Client: A tryptophan sits amid a long, largely hydrophobic stretch of my target, the flagellar protein FliJ from Streptococcus.

The target sequence is: MQEDKRWTALLAKERRLADHEWELYQKLGQAKTQEEDVLCQLDSMGTWFHDLSYDFEGSRYYSKITDYQLDFSHRSRQLKLDIENQIQKLRKDHQNAENQLEEVYQEKRALASKE

My starting minibinder, 68 residues long, is: NGKNAFLVKMTKKMLKILQIIHKKASKVLKKALSNGEDDEDVQAHKTKVVEALQEMIEGKEKFIKENA

Predicted starting complex, target first:
């Protein structure tokens, strides 16, 4: 009676963890693909700023334009770091879900061997 | 849906960067044009470069709207 309730609880936990692990696996794969797209876009924006600074070479406003280029570079670098941190968090969350699922699998095996 | 959620989030951040810089660059461009700094061909070229930034902004706004 209590063993049947424990087995049922383990099956429910396993289902929840498996669904969660699969969701994180898919999100991690999508994020890695989308990271490449974002980095490519940031490189294109950087090229545009180089072109802008070149066009203002010799202008009395050149130093202001180069200040804006530096501002973009700093903001772009911070965004690249933010992307890396978010992907690292997804990797950790996915690994944690895998570990929890393995624990449930071992609990199921242990309970089944008693019967 | 959640399929593009990461890309939408990052595109919103890129949009903010572009908007800040476009406002600043447009202001400098307006001053450069009013001061007669360059001949008409150079002025037109500088104008096109700043307009390309606006096109990037509009493209990201469209992407966000279509995937929000």
């Amino acid at each position: 009676m209590q063993e049947d309730k424990r087995w049922t609880a383990l099956l429910a936990k396993e289902r929840r963890l498996a669904d969660h692990e699969w969701e994180l696996y898919q999100k991690l794969g999508q994020a890695k693909t989308q990271e490449e797209d974002v980095l490519c876009q940031l490189d294109s924006m950087g090229t545009w700023f180089h072109d802008l600074s070149y066009d203002f070479e010799g202008s009395r406003y050149y130093s202001k334009i180069t200040d804006y280029q530096l501002d973009f570079s700093h903001r772009s670098r911070q965004l690249k770091l933010d992307i890396e941190n978010q992907i690292q968090k997804l990797r950790k969350d996915h690994q944690n879900a895998e570990n929890q699922l393995e624990e449930v699998y071992q609990e199921k095996r242990a309970l089944a061997s008693k019967e | 849906n959640g399929k593009n959620a990461f890309l939408v989030k990052m595109t919103k951040k890129m949009l903010k960067i572009l908007q800040i810089i476009h406002k600043k660059a447009s202001k400098v461009l307006k001053k450069a044009l009013s001061n007669g700094e360059d001949d008409e061909d150079v002025q037109a070229h500088k104008t096109k470069v700043v307009e390309a930034l606006q096109e990037m902004i509009e493209g990201k706004e469209k992407f966000i709207k279509e995937n929000a």

Consultant: Your binder lays two helices along that stretch, the second covering the tryptophan, target W48. All structures and binding effects here are computed rather than measured, and may be mistaken. Each round mutates the best design so far, the baseline.

Client: Does N4→Y improve recognition of the target?

Consultant: Yes, predicted recognition improves, and this becomes the baseline. Old and new loop residues alike only graze target Q34, so their contacts don't explain it. The benefit may be indirect: binder F6 gains a backbone hydrogen bond to Q34, and binder I21 meets target F72.

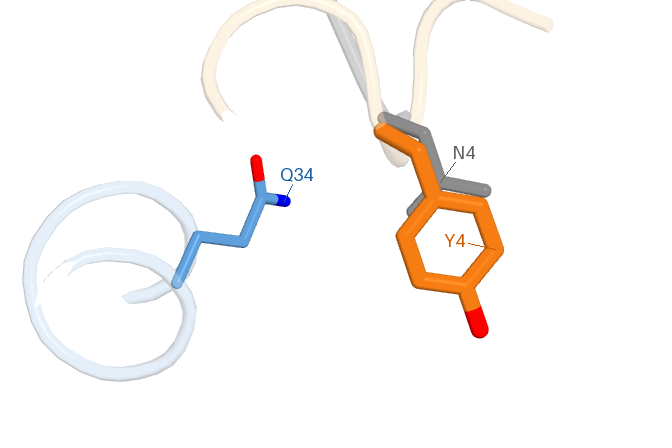
N4→Y beside target Q34, with the old side chain gray, the new one orange and target residues blue. Dashes in these pictures mark polar contacts in a single prediction; the text follows the consensus of the predictions, so the two can differ.

Client: Is K13→T/K60→N a gain or a loss for binding?

Consultant: A large predicted loss, so the baseline stays. Threonine keeps the contact with target L79 but gives up the salt bridge to target D82, while asparagine loses the hydrogen bond to target Q41. Both sites may need lysine's reach, though either mutation could be responsible.

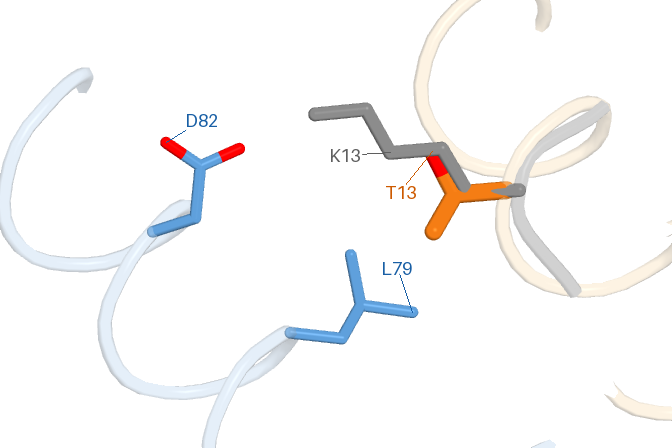
K13→T with target L79 and D82.

Client: What would you anticipate from I17→K/K60→I?

Consultant: A steep decline in predicted binding, with no reliable placement of the binder. In the baseline, I17 rests against target F72 and R75, and K60 hydrogen-bonds to target Q41. Lysine near that arginine may be repelled, and an isoleucine side chain cannot hydrogen-bond, but this is inference.

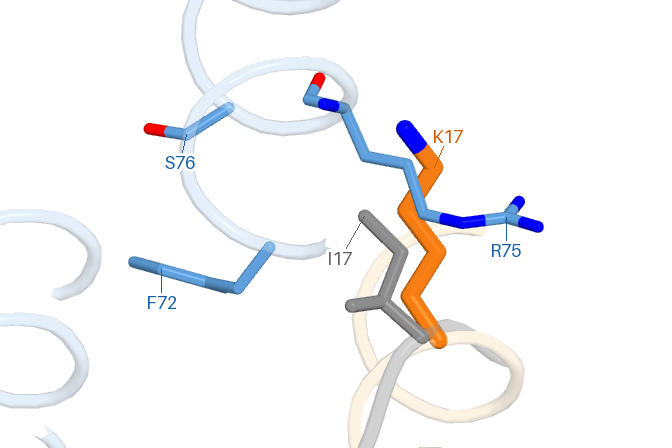
I17→K laid onto the earlier design's pose, with target F72, R75 and S76.

Client: Does F6→Y/I20→M give the target a stronger partner?

Consultant: No, a weaker one is predicted. Tyrosine adds a hydrogen bond to target Q86 but leaves target A31, while methionine lies more fully against target R75. The hydroxyl may shift the ring from a snug position, although this round doesn't separate the mutations.

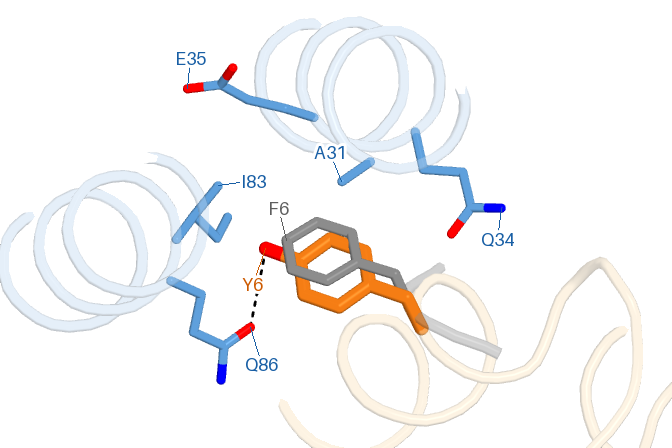
F6→Y among target A31, Q34, E35, I83 and Q86.

Client: Can F6→E/V28→K out-bind the baseline?

Consultant: No, it is predicted to fall far short, and no dependable complex emerges. Binder F6 normally sits among target A31, Q34, I83 and Q86, and binder V28 faces the aromatic patch around target Y61. Burying charge at either place is probably costly.

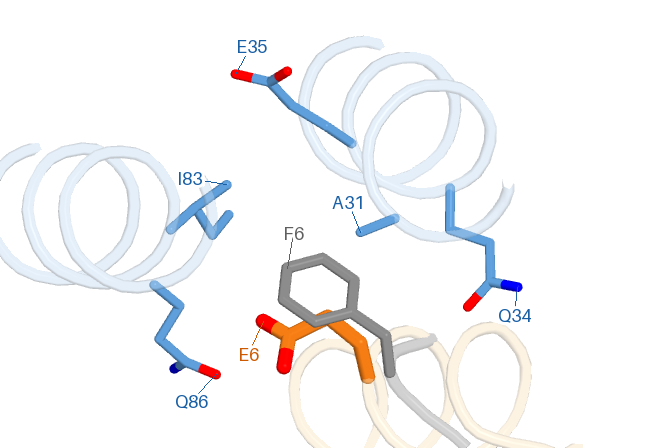
F6→E laid onto the earlier design's pose, with target A31, Q34, I83 and Q86.

Client: Does L18→I confer better recognition?

Consultant: No, predicted recognition is about the same, so leucine stays. Both isomers contact target M45, which seems indifferent to their branching. Binder I21 loses touch with target W48 at no evident cost.

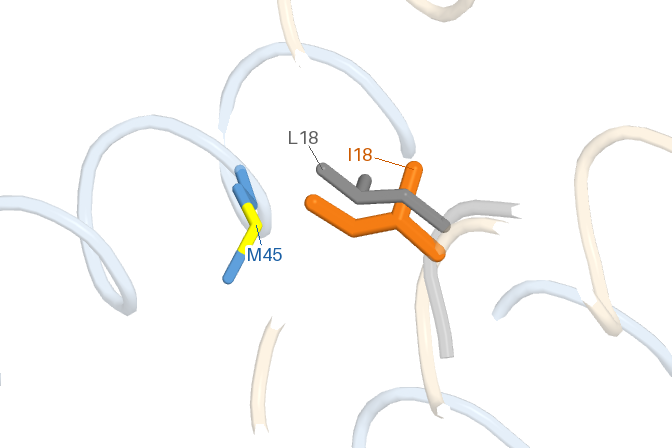
L18→I beside target M45.

Client: In your view, is L7→K/V49→F a gain or a loss?

Consultant: Seemingly a gain, going by the prediction, and both mutations join the baseline. Lysine keeps leucine's contacts with target Q34 and turns simple packing against target D37 into a salt bridge. On the second helix, valine touches target W48 and L52, whereas phenylalanine also reaches the target's own F49, I65 and Y68. Charge pairing and fuller hydrophobic coverage are both plausible causes, and neither is isolated.

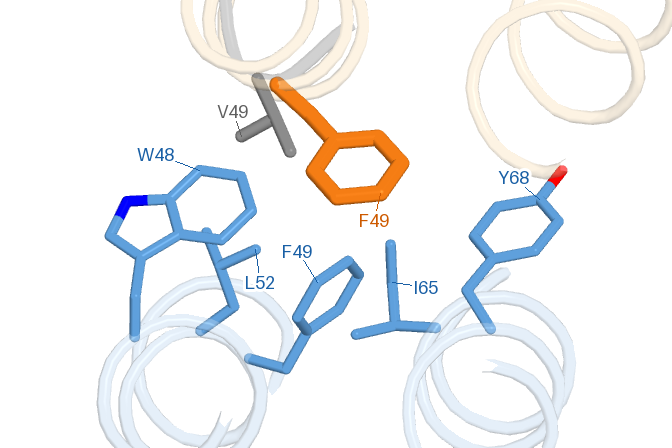
V49→F, with the old binder laid onto the new pose, among target W48, F49, L52, I65 and Y68.

Client: What outcome would you expect from L53→Y/M56→E?

Consultant: A decline in computed binding, so neither is kept. Both positions still touch target W48, but glutamate lacks methionine's contact with target M45. This greasy surface probably suits the original side chains better than a hydroxyl and a carboxylate.

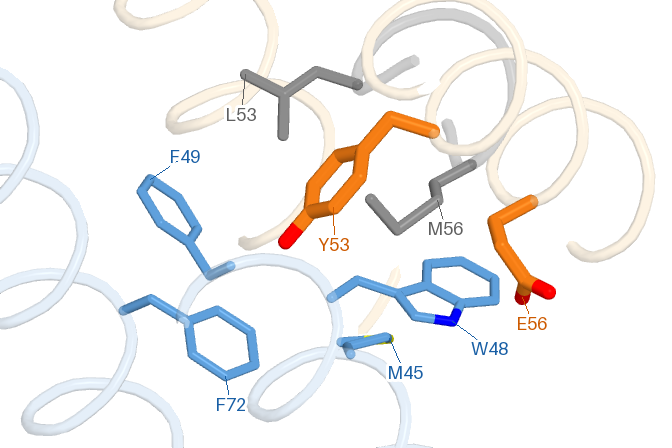
L53→Y/M56→E with target M45, W48, F49 and F72.

Client: Does M10→R make a stronger partner than the baseline?

Consultant: No, a far weaker one, as modelled. Methionine spans target V38 and I83, while arginine retains only V38. Nearby, binder K3 and F6 lose their backbone hydrogen bonds to target Q34. A charge in this nonpolar spot appears to unsettle the binder's N-terminal end.

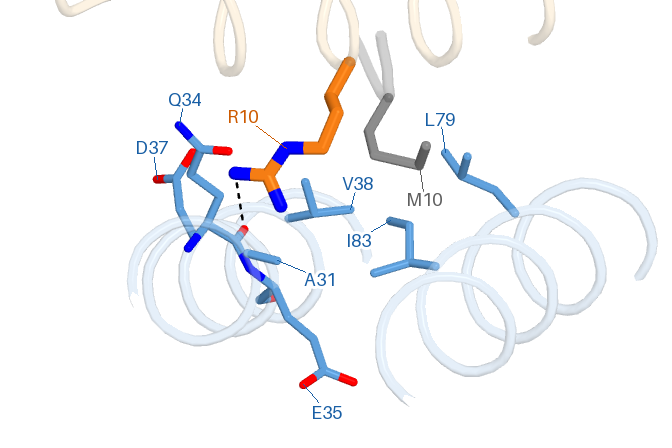
M10→R with target Q34, V38, L79 and I83.

Client: Can the E37→D variant out-bind the baseline?

Consultant: No, the prediction is a tie, and glutamate stays. Either loop residue makes a backbone hydrogen bond to target R60, so shortening the side chain while keeping its charge seems to matter little.

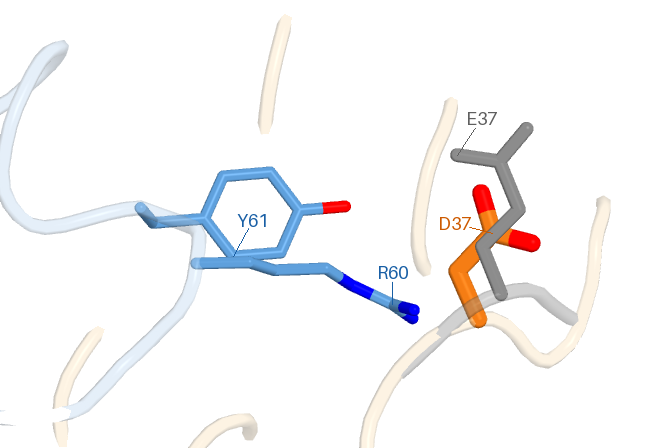
E37→D near target R60 and Y61.

Client: Does F6→N improve recognition?

Consultant: No, predicted recognition worsens sharply. Phenylalanine nestles against target A31, Q34, E35, I83 and I87, whereas small, polar asparagine merely brushes Q30 and Q34. Binder K9 also loses its hydrogen bond to target Q86, and binder K13 its salt bridge to target D82. This lone mutation suggests that the ring anchors its part of the first helix.

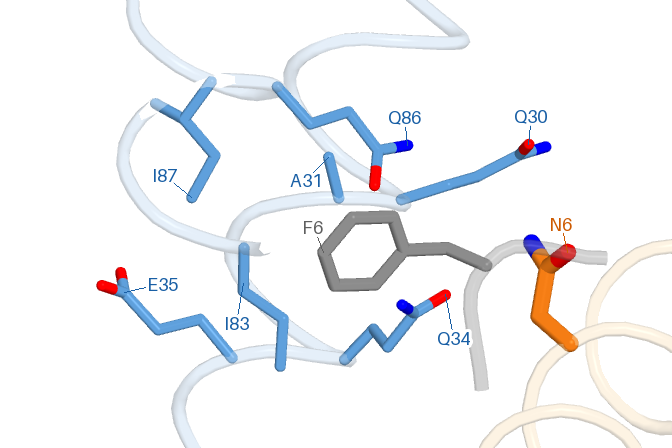
F6→N among target Q30, A31, Q34, E35, I83 and I87.

Client: Would you call H45→Y a gain or a loss?

Consultant: A predicted gain, and it enters the baseline. Histidine contacts only target F56. Tyrosine extends to target Y61, I65 and Y68, and hydrogen-bonds to Y68, so the larger ring probably fills this aromatic patch better. Nearby, binder D39 gains a salt bridge to target R60, and binder D41 a hydrogen bond to that arginine's backbone.

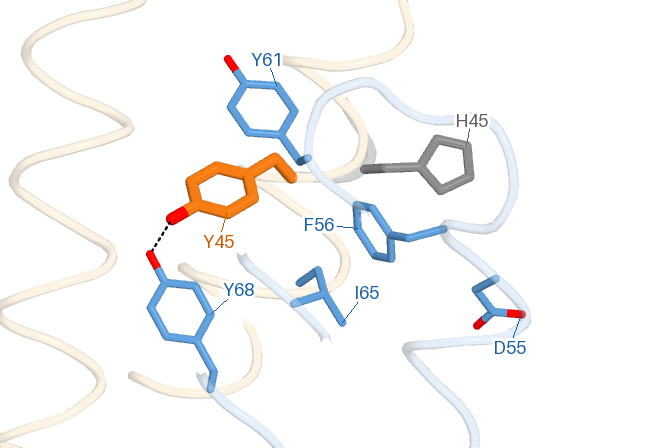
H45→Y with target F56, Y61, I65 and Y68.

Client: What do you anticipate for K9→L?

Consultant: Essentially no change in predicted binding, so lysine remains. Leucine gives up the hydrogen bond to target Q86 and scarcely reaches it, while binder M10 picks up a contact there. That bond seems dispensable, or is compensated.

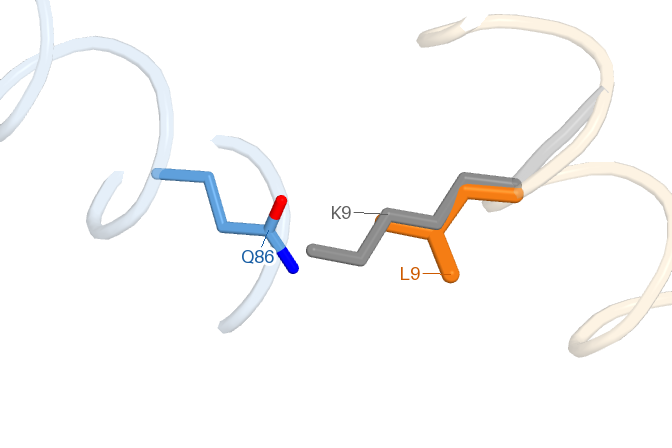
K9→L beside target Q86.

Client: Does Y45→F/F49→T offer the target a stronger partner?

Consultant: No, an equivalent one is predicted, and the baseline holds. Phenylalanine at binder position 45 keeps tyrosine's packing without the hydrogen bond to target Y68. Threonine lets go of target W48 and F49 but retains L52, I65 and Y68. Apparently neither the hydroxyl at 45 nor the ring at 49 is essential, at least in this combination.

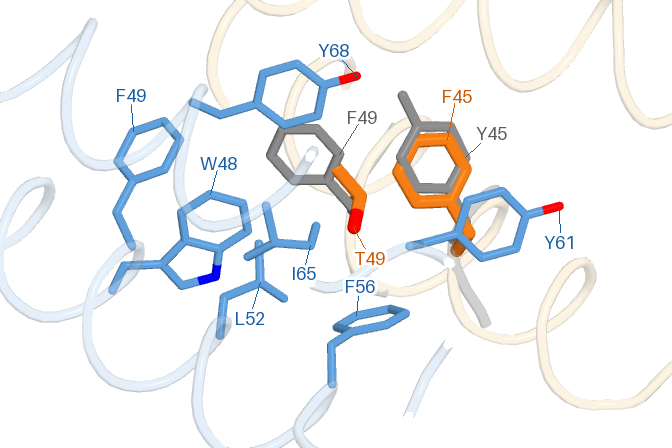
Y45→F/F49→T with target W48, F49, L52, F56, Y61, I65 and Y68.

Client: Can V28→F out-bind the baseline?

Consultant: No, it ties in the prediction, so valine stays. Both residues lean on target Y61, and the ring also reaches target K64. There seems to be room for bulk here, but little reward for it.

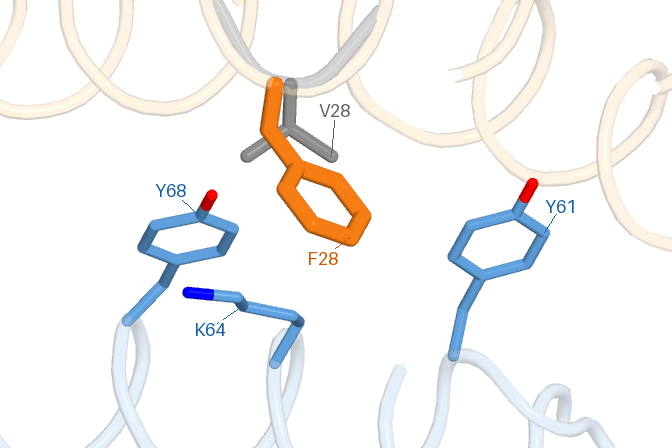
V28→F near target Y61, K64 and Y68.

Client: Does I21→M/A44→T confer improved recognition?

Consultant: No, computed recognition is essentially unaffected, and neither is carried forward. Methionine covers target F49, Y68 and F72 as isoleucine does, and threonine touches target F56 as alanine does. Contacts gained and lost elsewhere appear to balance.

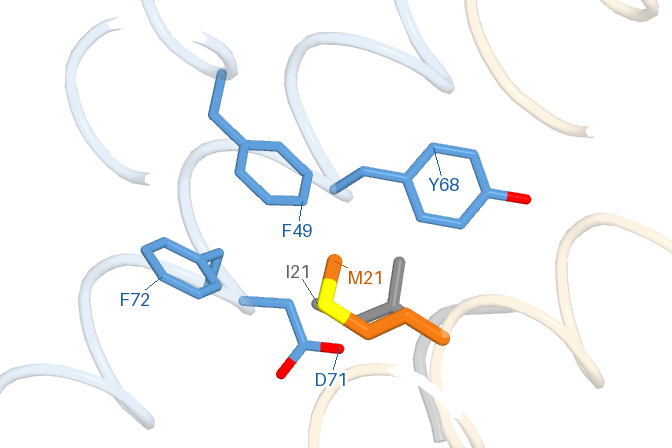
I21→M with target F49, Y68, D71 and F72.

Client: Is F49→M in the binder a gain or a loss?

Consultant: Seemingly neither; the prediction is a wash, and phenylalanine stays. Methionine keeps target W48, L52, I65 and Y68 but misses the target's F49. Phenylalanine, threonine and methionine here all reach I65 and Y68, unlike the original valine, so that coverage may matter more than aromaticity.

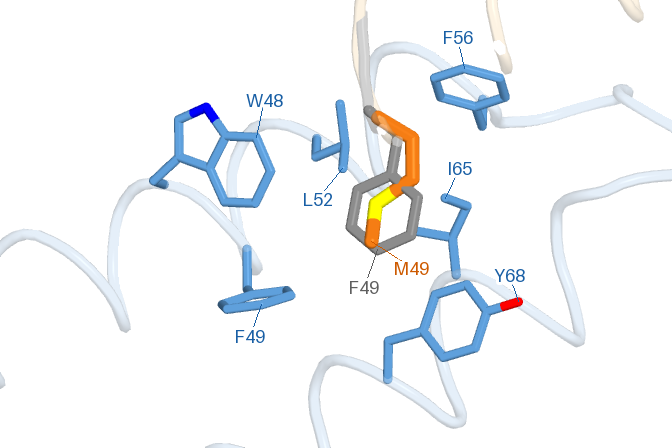
Binder F49→M among target W48, F49, L52, I65 and Y68.

Client: Which design is best overall?

Consultant: The one carrying N4→Y/L7→K/H45→Y/V49→F. It is predicted to bind far better than the start, with a confidently modelled interface.

Its sequence is: NGKYAFKVKMTKKMLKILQIIHKKASKVLKKALSNGEDDEDVQAYKTKFVEALQEMIEGKEKFIKENA

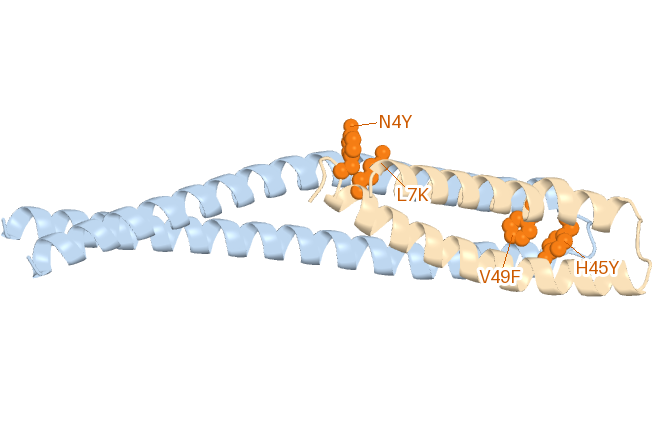
The whole final complex, with the target pale blue, the binder pale orange and the side chains that differ from the start as orange spheres.

Client: What does this target want from a binder?

Consultant: The predictions favor a long hydrophobic face anchored at both ends. On the binder's first helix, the clearest preferences are phenylalanine at 6, against target A31, I83 and I87, and nonpolar methionine at 10, across target V38 and I83. Binder M14, I17, L18 and I21 continue that face, with similar hydrophobic residues tolerated at 18 and 21. Tyrosine at 4 helps for unclear reasons.

On the second helix, they favor a six-membered aromatic ring at 45, against target F56, Y61, I65 and Y68, and a side chain at 49 that reaches target L52, I65 and Y68. Binder positions 53 and 56 seem best left nonpolar beside target W48.

Around the edges, the favored design pairs binder K7 and K13 with target D37 and D82, binder K60 with target Q41, and acidic binder residues with target R60, though no round isolates those pairings.

The predictions argue most directly against asparagine at binder position 6 and arginine at 10. Paired mutations also caution against charge at 6, 17, 28 or 56, tyrosine at 6 or 53, and replacing the lysines at 13 and 60.